Scientist: The target is an ABM domain-containing protein from Endozoicomonas: MKELPAFCSIHPYFRVKPERMDSFSQLMTDFVERTQNEEGVIFYGFTCHGNEVLCREAYINAHALLHHLDNVADLLDEASKIAELTRLEIHGSEADITHLREPLAKWQPDFYTFKLGFIH

The starting binder is a nanobody, numbered sequentially along its chain: QVQLVESGGRLVQTGGSLRLSCAASGDLSSINEMGWFRQAPGKEREFVAAIGRRSGLAYYADSVAGRFTISRDNAKNTVALQMNSLKPEDTAIYYCAANKLPGSLGVYDYWGQGTQVTVSS

Co-folded model of the target and the binder:
């Protein structure tokens, strides 16, 4: 039986001002371009439903996730001017979540601890 | 080029506290994350703590979590490591390090000369 995968993911949900969707689309491009060279990112992508946007993203550990947030800090500032963060979820092992509770507290995330599963 | 200079290492007793500082100079636009590593005699260099220069978000090794605090002062381009509840096992040369933009996780491109911390029984 293989061990549970050792990674964590962050799931920001944005509600974009409808008149600012073109601007947010440019930010999404900038986020992807900035992130694609991070060695700790496993997957990264935006999905949309109208003006509701979710970024699906995973990192090899908590350090990689924090490194990403630093890498895109200015883009997050820009996003906050044209979109509302309506929900933030963090999924991971208890060990990774322990590293993330304090540094991410200001965004009031919901934490989900791995119970069962696999990744191929 | 980036230059990192550590200071503050000295002899302290078990249970004591010590604050290390690292000053960065040079092309600071080229660095992203700064951190601390340590190396005890006969052991491999190990990660201690890191902080993002843009975000201020910190990450700690399990062995020091709750005892050490990393902080930054972007106006002075310094990073500090506050070390509390020191143990003999914390005895090591402490190195300041920084990674380059766009940074590779865990690959630190710039290193200081190190500062000795000794924790006596």

Colleague: All structures and changes in binding here are computational predictions rather than experimental observations.

Scientist: How does the binder mutation N32I fare?

Colleague: It ranks worse than the starting design. In CDR1, N32 hydrogen-bonds to the target's H67. Isoleucine rests against the same histidine but has no polar side-chain group, and that contact seems a poor substitute for the bond. The starting design remains the parent.

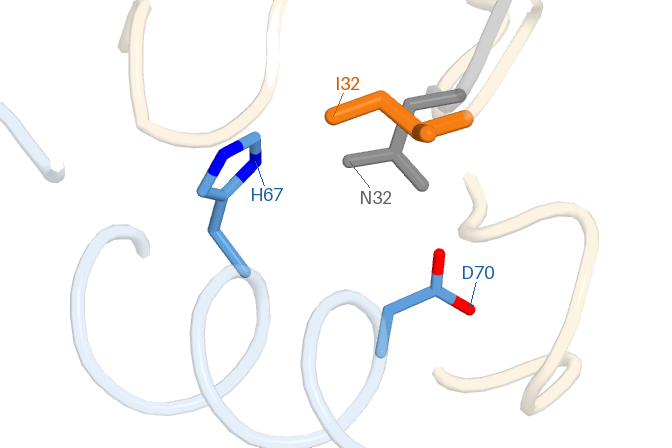
N32I is shown near target H67 and D70, with the old side chain gray, the new one orange and target residues blue. Dashes in these pictures mark polar contacts in a single prediction; the text goes by what most predictions agree on, which may be fewer bonds.

Scientist: What about R53L/N99L/G106D?

Colleague: Computed binding goes up, and this candidate becomes the parent. Position 53 in CDR2 bonds to target D70 through its backbone, which leucine does as arginine did. In CDR3, position 99 still only grazes target H67, and 106 has no lasting contact either way. Nearby, binder P102 settles against target N37, while binder L105 leaves target I60. These shifts don't reveal which mutation helps.

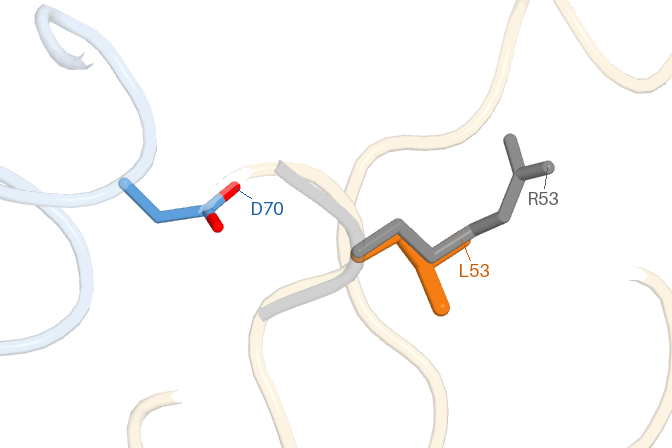
R53L is shown beside target D70.

Scientist: And L53N/P102S/L105M on that parent?

Colleague: The combination is predicted to impair binding and is dropped. The backbone bond from 53 survives, but serine at 102 loses proline's contact with target N37. Methionine at 105 keeps target H63 and H67 while giving up A64. Sparser CDR3 packing may be the cost, even though binder N32 gains a hydrogen bond to H67.

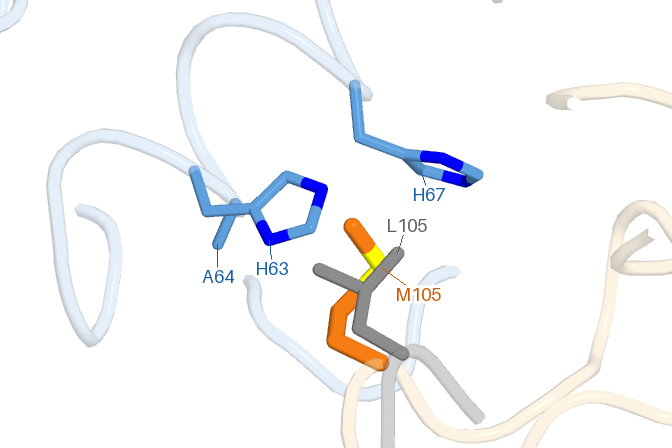
L105M is shown with target H63, A64 and H67.

Scientist: What does L57F do?

Colleague: It underperforms in silico, so leucine stays. This CDR2 side chain lies on a hydrophobic patch formed by the target's L66, L69, P103 and W107. Phenylalanine reaches the same residues, so the contacts alone don't explain the decline. Perhaps its flat, rigid ring fits the patch less comfortably than branched leucine.

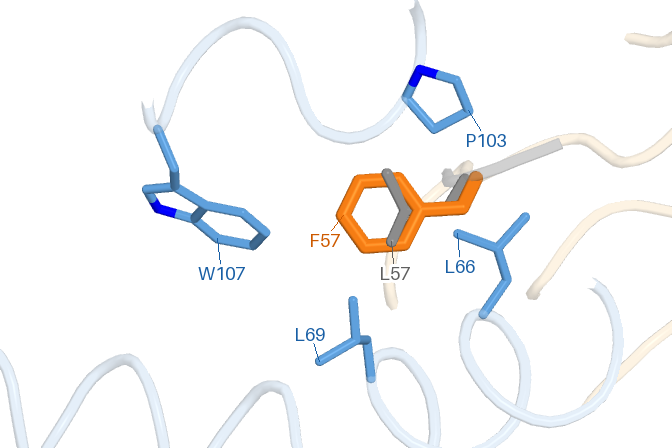
L57F is shown among target L66, L69, P103 and W107.

Scientist: How about G103L?

Colleague: Computed binding goes down sharply, and the parent is kept. G103 in CDR3 only brushes target E39, whereas leucine lies against target H67. A new contact need not be a gain: the loop may depend on glycine's small size or on backbone angles that leucine adopts poorly.

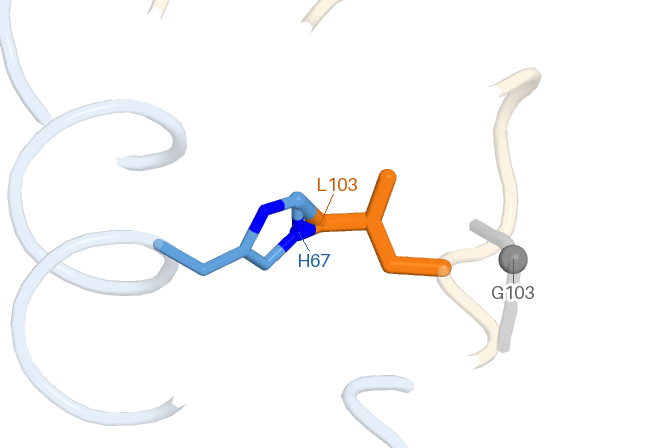
G103L is shown next to target H67.

Scientist: What happens with R54A/L101I/Y108S?

Colleague: That candidate ranks far worse and is set aside. In the parent, R54 in CDR2 hydrogen-bonds with target D70 and N71 and forms a salt bridge with D74, despite the target's positive R34 nearby. Binder L101 and Y108 make only glancing contacts. Removing the arginine side chain is a plausible cause, but the candidate has no reliable modelled placement, and the mutations can't be separated.

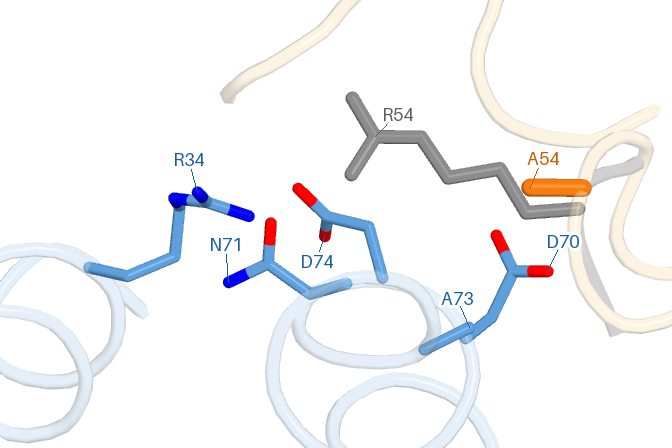
R54A is shown with target R34, D70, N71, A73 and D74.

Scientist: And S55R/Y59L?

Colleague: The pair is predicted to be severely damaging, so the parent stands. Its S55 hydrogen-bonds to target D70, and its Y59 spreads across target A62, H63, L66 and H99. Arginine might crowd the serine's site, and leucine might cover less surface than the aromatic ring. Where this candidate would sit is too uncertain to tell.

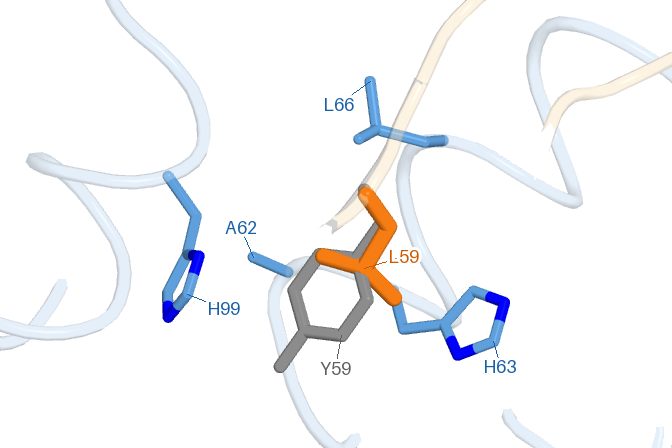
Y59L is laid onto the parent's pose beside target A62, H63, L66 and H99.

Scientist: Where does L57P/L101F rank?

Colleague: Far worse than the parent, and neither mutation is kept. Proline replaces the leucine on the target's hydrophobic patch and also constrains the backbone. Phenylalanine adds bulk where binder L101 just skims target H67 and N71. Either could disturb a loop, but there is no trustworthy complex from which to read new contacts.

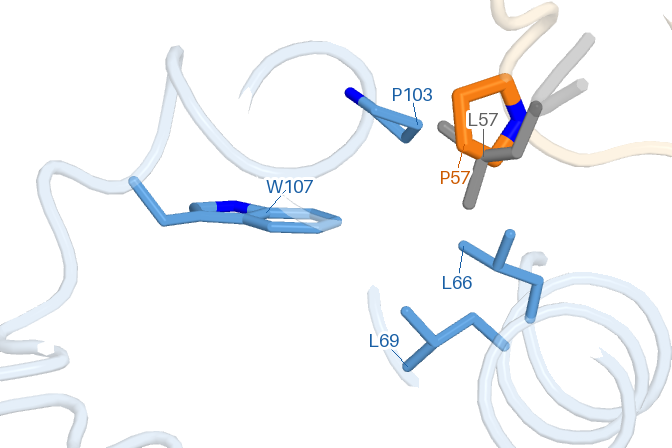
L57P is shown with target L66, L69, P103 and W107.

Scientist: What comes of A50R/R54K/G103L?

Colleague: It is predicted to impair binding greatly and is discarded. The parent's small A50 sits at the edge of target H63, where arginine would need more room. Lysine at 54 keeps the charge that pairs with target D74 but offers fewer hydrogen-bonding options. The binder can't be placed with confidence, and G103L, very damaging in the predictions by itself, may suffice to explain the result.

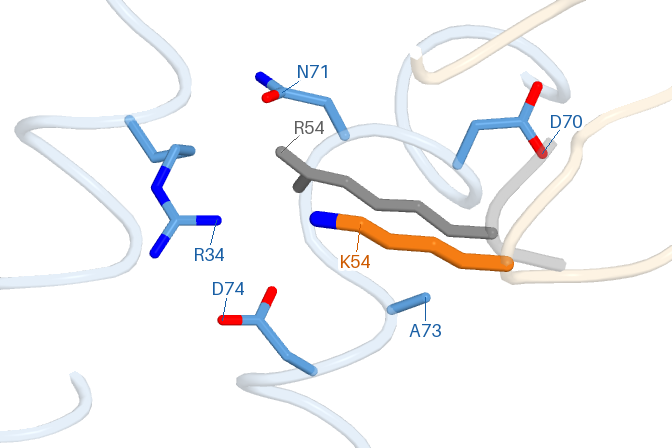
R54K is shown near target R34, D70, N71, A73 and D74.

Scientist: How does L53F/L105F compare?

Colleague: It underperforms by a wide margin in silico, leaving the parent unchanged. F53 retains the backbone bond to target D70, and F105 meets target H63, A64 and H67 as leucine did. The differences lie elsewhere: binder E33 loses its hydrogen bond to H67 while binder N32 gains one, and binder P102 parts from target N37. The larger rings may be displacing their neighbours.

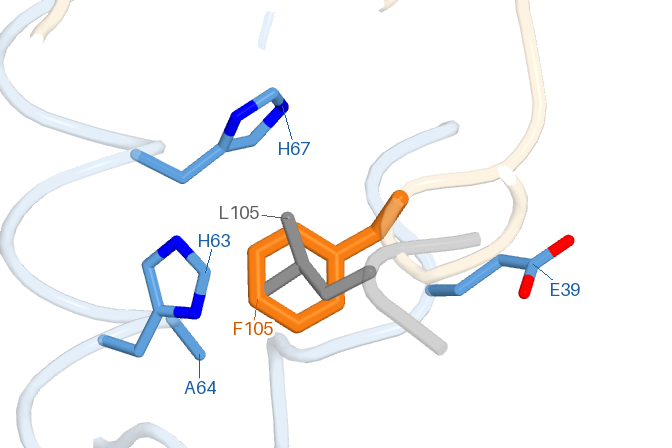
L105F is shown with target E39, H63, A64 and H67.

Scientist: What about P102G/L105T?

Colleague: This pair is predicted to improve binding and gives the new parent. Where proline leaned on target N37, glycine's backbone hydrogen-bonds to target H67 and to the backbone of E39. Unlike proline, glycine has a backbone NH and can turn freely, which may allow this arrangement. The smaller T105 keeps target H63 and H67 but releases A64.

Elsewhere, binder N32 gains a hydrogen bond to target D70, and binder Y108 gains one to H63. Binder S104 trades its bond to E39 for packing, and binder R54 loses its salt bridge with target D74. The credit belongs to the mutations jointly.

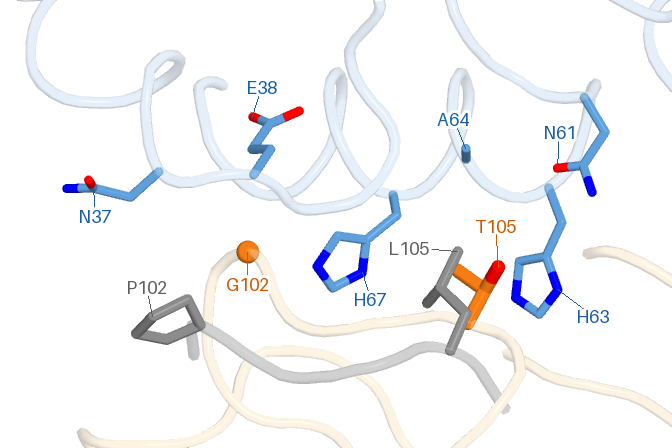
P102G/L105T is shown with target N37, E38, N61, H63, A64 and H67.

Scientist: And N32Q/A50R?

Colleague: Computed binding drops steeply, so the parent holds. Q32 exchanges asparagine's hydrogen bond to target D70 for bonds to H67. R50 presses on target H63, which alanine hardly reached, and forms a salt bridge with D70. However, binder L53 and R54 lose their backbone bonds to D70, and binder E33 ends up near that like charge. The salt bridges gained, including R54's with target D74, apparently can't repay this disruption.

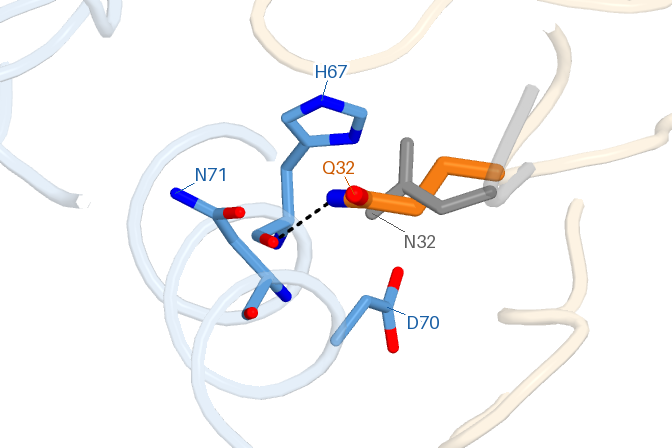
N32Q is shown beside target H67, D70 and N71.

Scientist: What is the effect of G102A/Y108E?

Colleague: It is predicted to be highly damaging and isn't carried forward. Alanine touches target H67 but lacks glycine's backbone bonds to H67 and E39. Glutamate loses both the hydrogen bond and the packing that tyrosine had with target H63. Binder E33, L99 and T105 also lose contacts with these histidines, suggesting a wider loosening that either mutation could start.

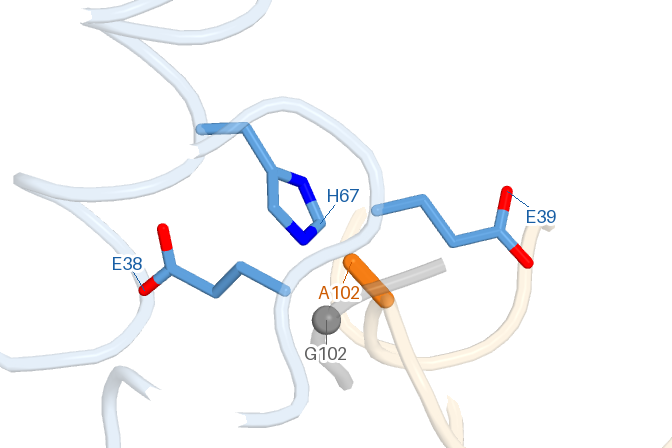
G102A is shown with target E38, E39 and H67.

Scientist: How does L101N fare?

Colleague: It outperforms the parent in silico and takes its place. Asparagine, like leucine, makes only faint contact with target H67 and N71. However, binder N32 and the backbone of binder G103 both gain hydrogen bonds to H67. The benefit therefore looks indirect, perhaps because a polar residue here lets CDR3 settle differently.

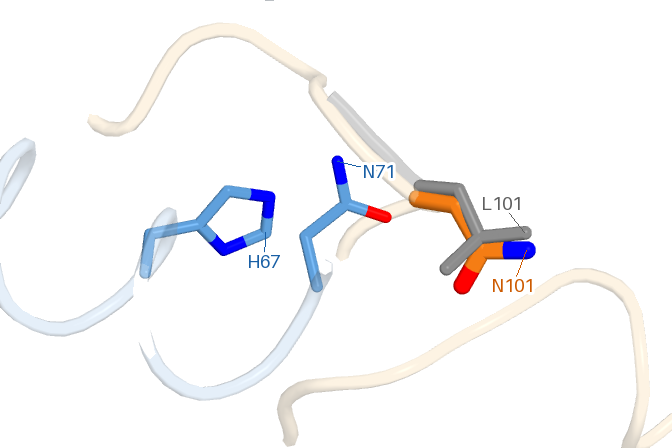
L101N is shown near target H67 and N71.

Scientist: What does L53Y/T105S do?

Colleague: It ranks far worse, and the parent is retained. Tyrosine preserves the backbone bond to target D70. Serine, lacking threonine's methyl group, loses target H67 and scarcely reaches H63. Binder N32 also loses its bond to D70, and binder E33 and L99 lose contacts with H67. The methyl may support this cluster, though the ring at 53 could be responsible too.

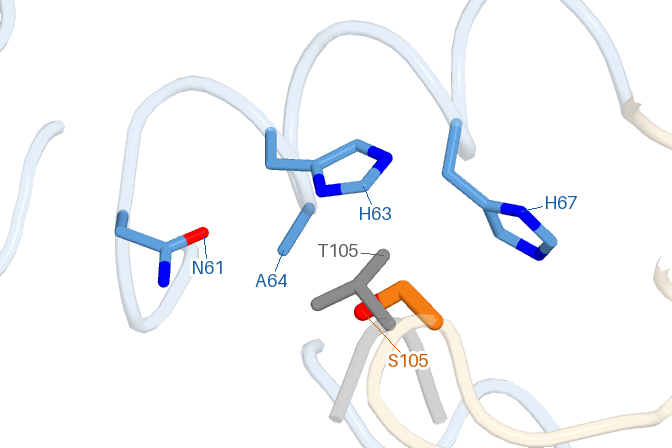
T105S is shown with target N61, H63, A64 and H67.

Scientist: And S55R/G102S/G103L?

Colleague: Computed binding goes down a long way, so these mutations are left out. R55 reaches a salt bridge with target D77, but gives up serine's side-chain bond to D70 and approaches the target's positive K106. In CDR3, the backbone bond to target E39 passes from 102 to 103, S102 bonds to target E38 and N71, and both positions lose their bonds to H67. Binder N32 lets go of H67 and D70 as well. The candidate seems to trade central contacts for peripheral ones, and it again includes G103L.

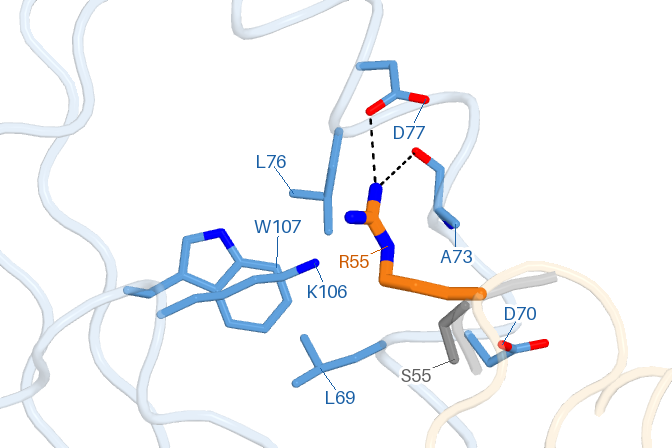
S55R is shown among target L69, D70, A73, L76, D77, K106 and W107.

Scientist: Which design is best overall?

Colleague: The one carrying R53L/N99L/L101N/P102G/L105T/G106D. It ranks far better than the start, and its interface is predicted with confidence. Its sequence is: QVQLVESGGRLVQTGGSLRLSCAASGDLSSINEMGWFRQAPGKEREFVAAIGLRSGLAYYADSVAGRFTISRDNAKNTVALQMNSLKPEDTAIYYCAALKNGGSTDVYDYWGQGTQVTVSS

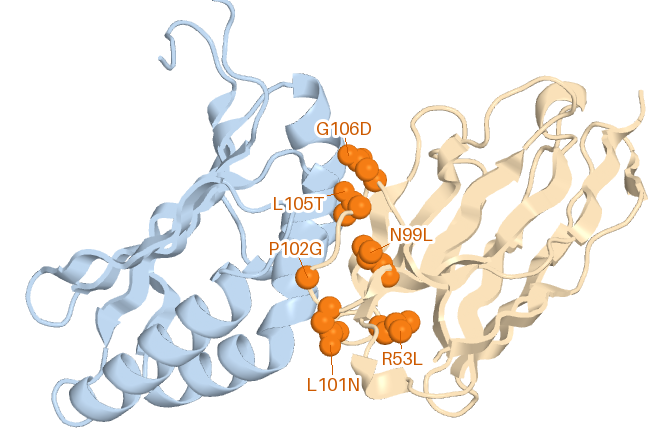
The whole final complex is shown with the target pale blue, the binder pale orange and side chains that differ from the start as orange spheres.

Scientist: So what does this target want from a binder?

Colleague: The predictions favor hydrogen bonds and close packing around the target's helical H63, H67 and D70. On the binder, that means short polar side chains at N32 and S55, a carboxylate at E33 that bonds to both histidines, and tyrosine at 108 against H63. The backbone at 53 to 55 should stay on D70. Binder L57 supplies a branched aliphatic group for the hydrophobic patch, with aromatic Y59 alongside.

In CDR3, they favor glycines at 102 and 103, whose backbones reach target H67 and, for 102, E39. These go with polar asparagine at 101, leucine at 99 and compact threonine at 105.

They disfavor isoleucine at 32, phenylalanine at 57 and especially leucine at 103. Aromatic rings at 53 or 105 and arginine at 50 or 55 also look risky, though that evidence comes only from combined mutations. An extra salt bridge is not predicted to pay when the bonds around target H67 or D70 are lost along the way.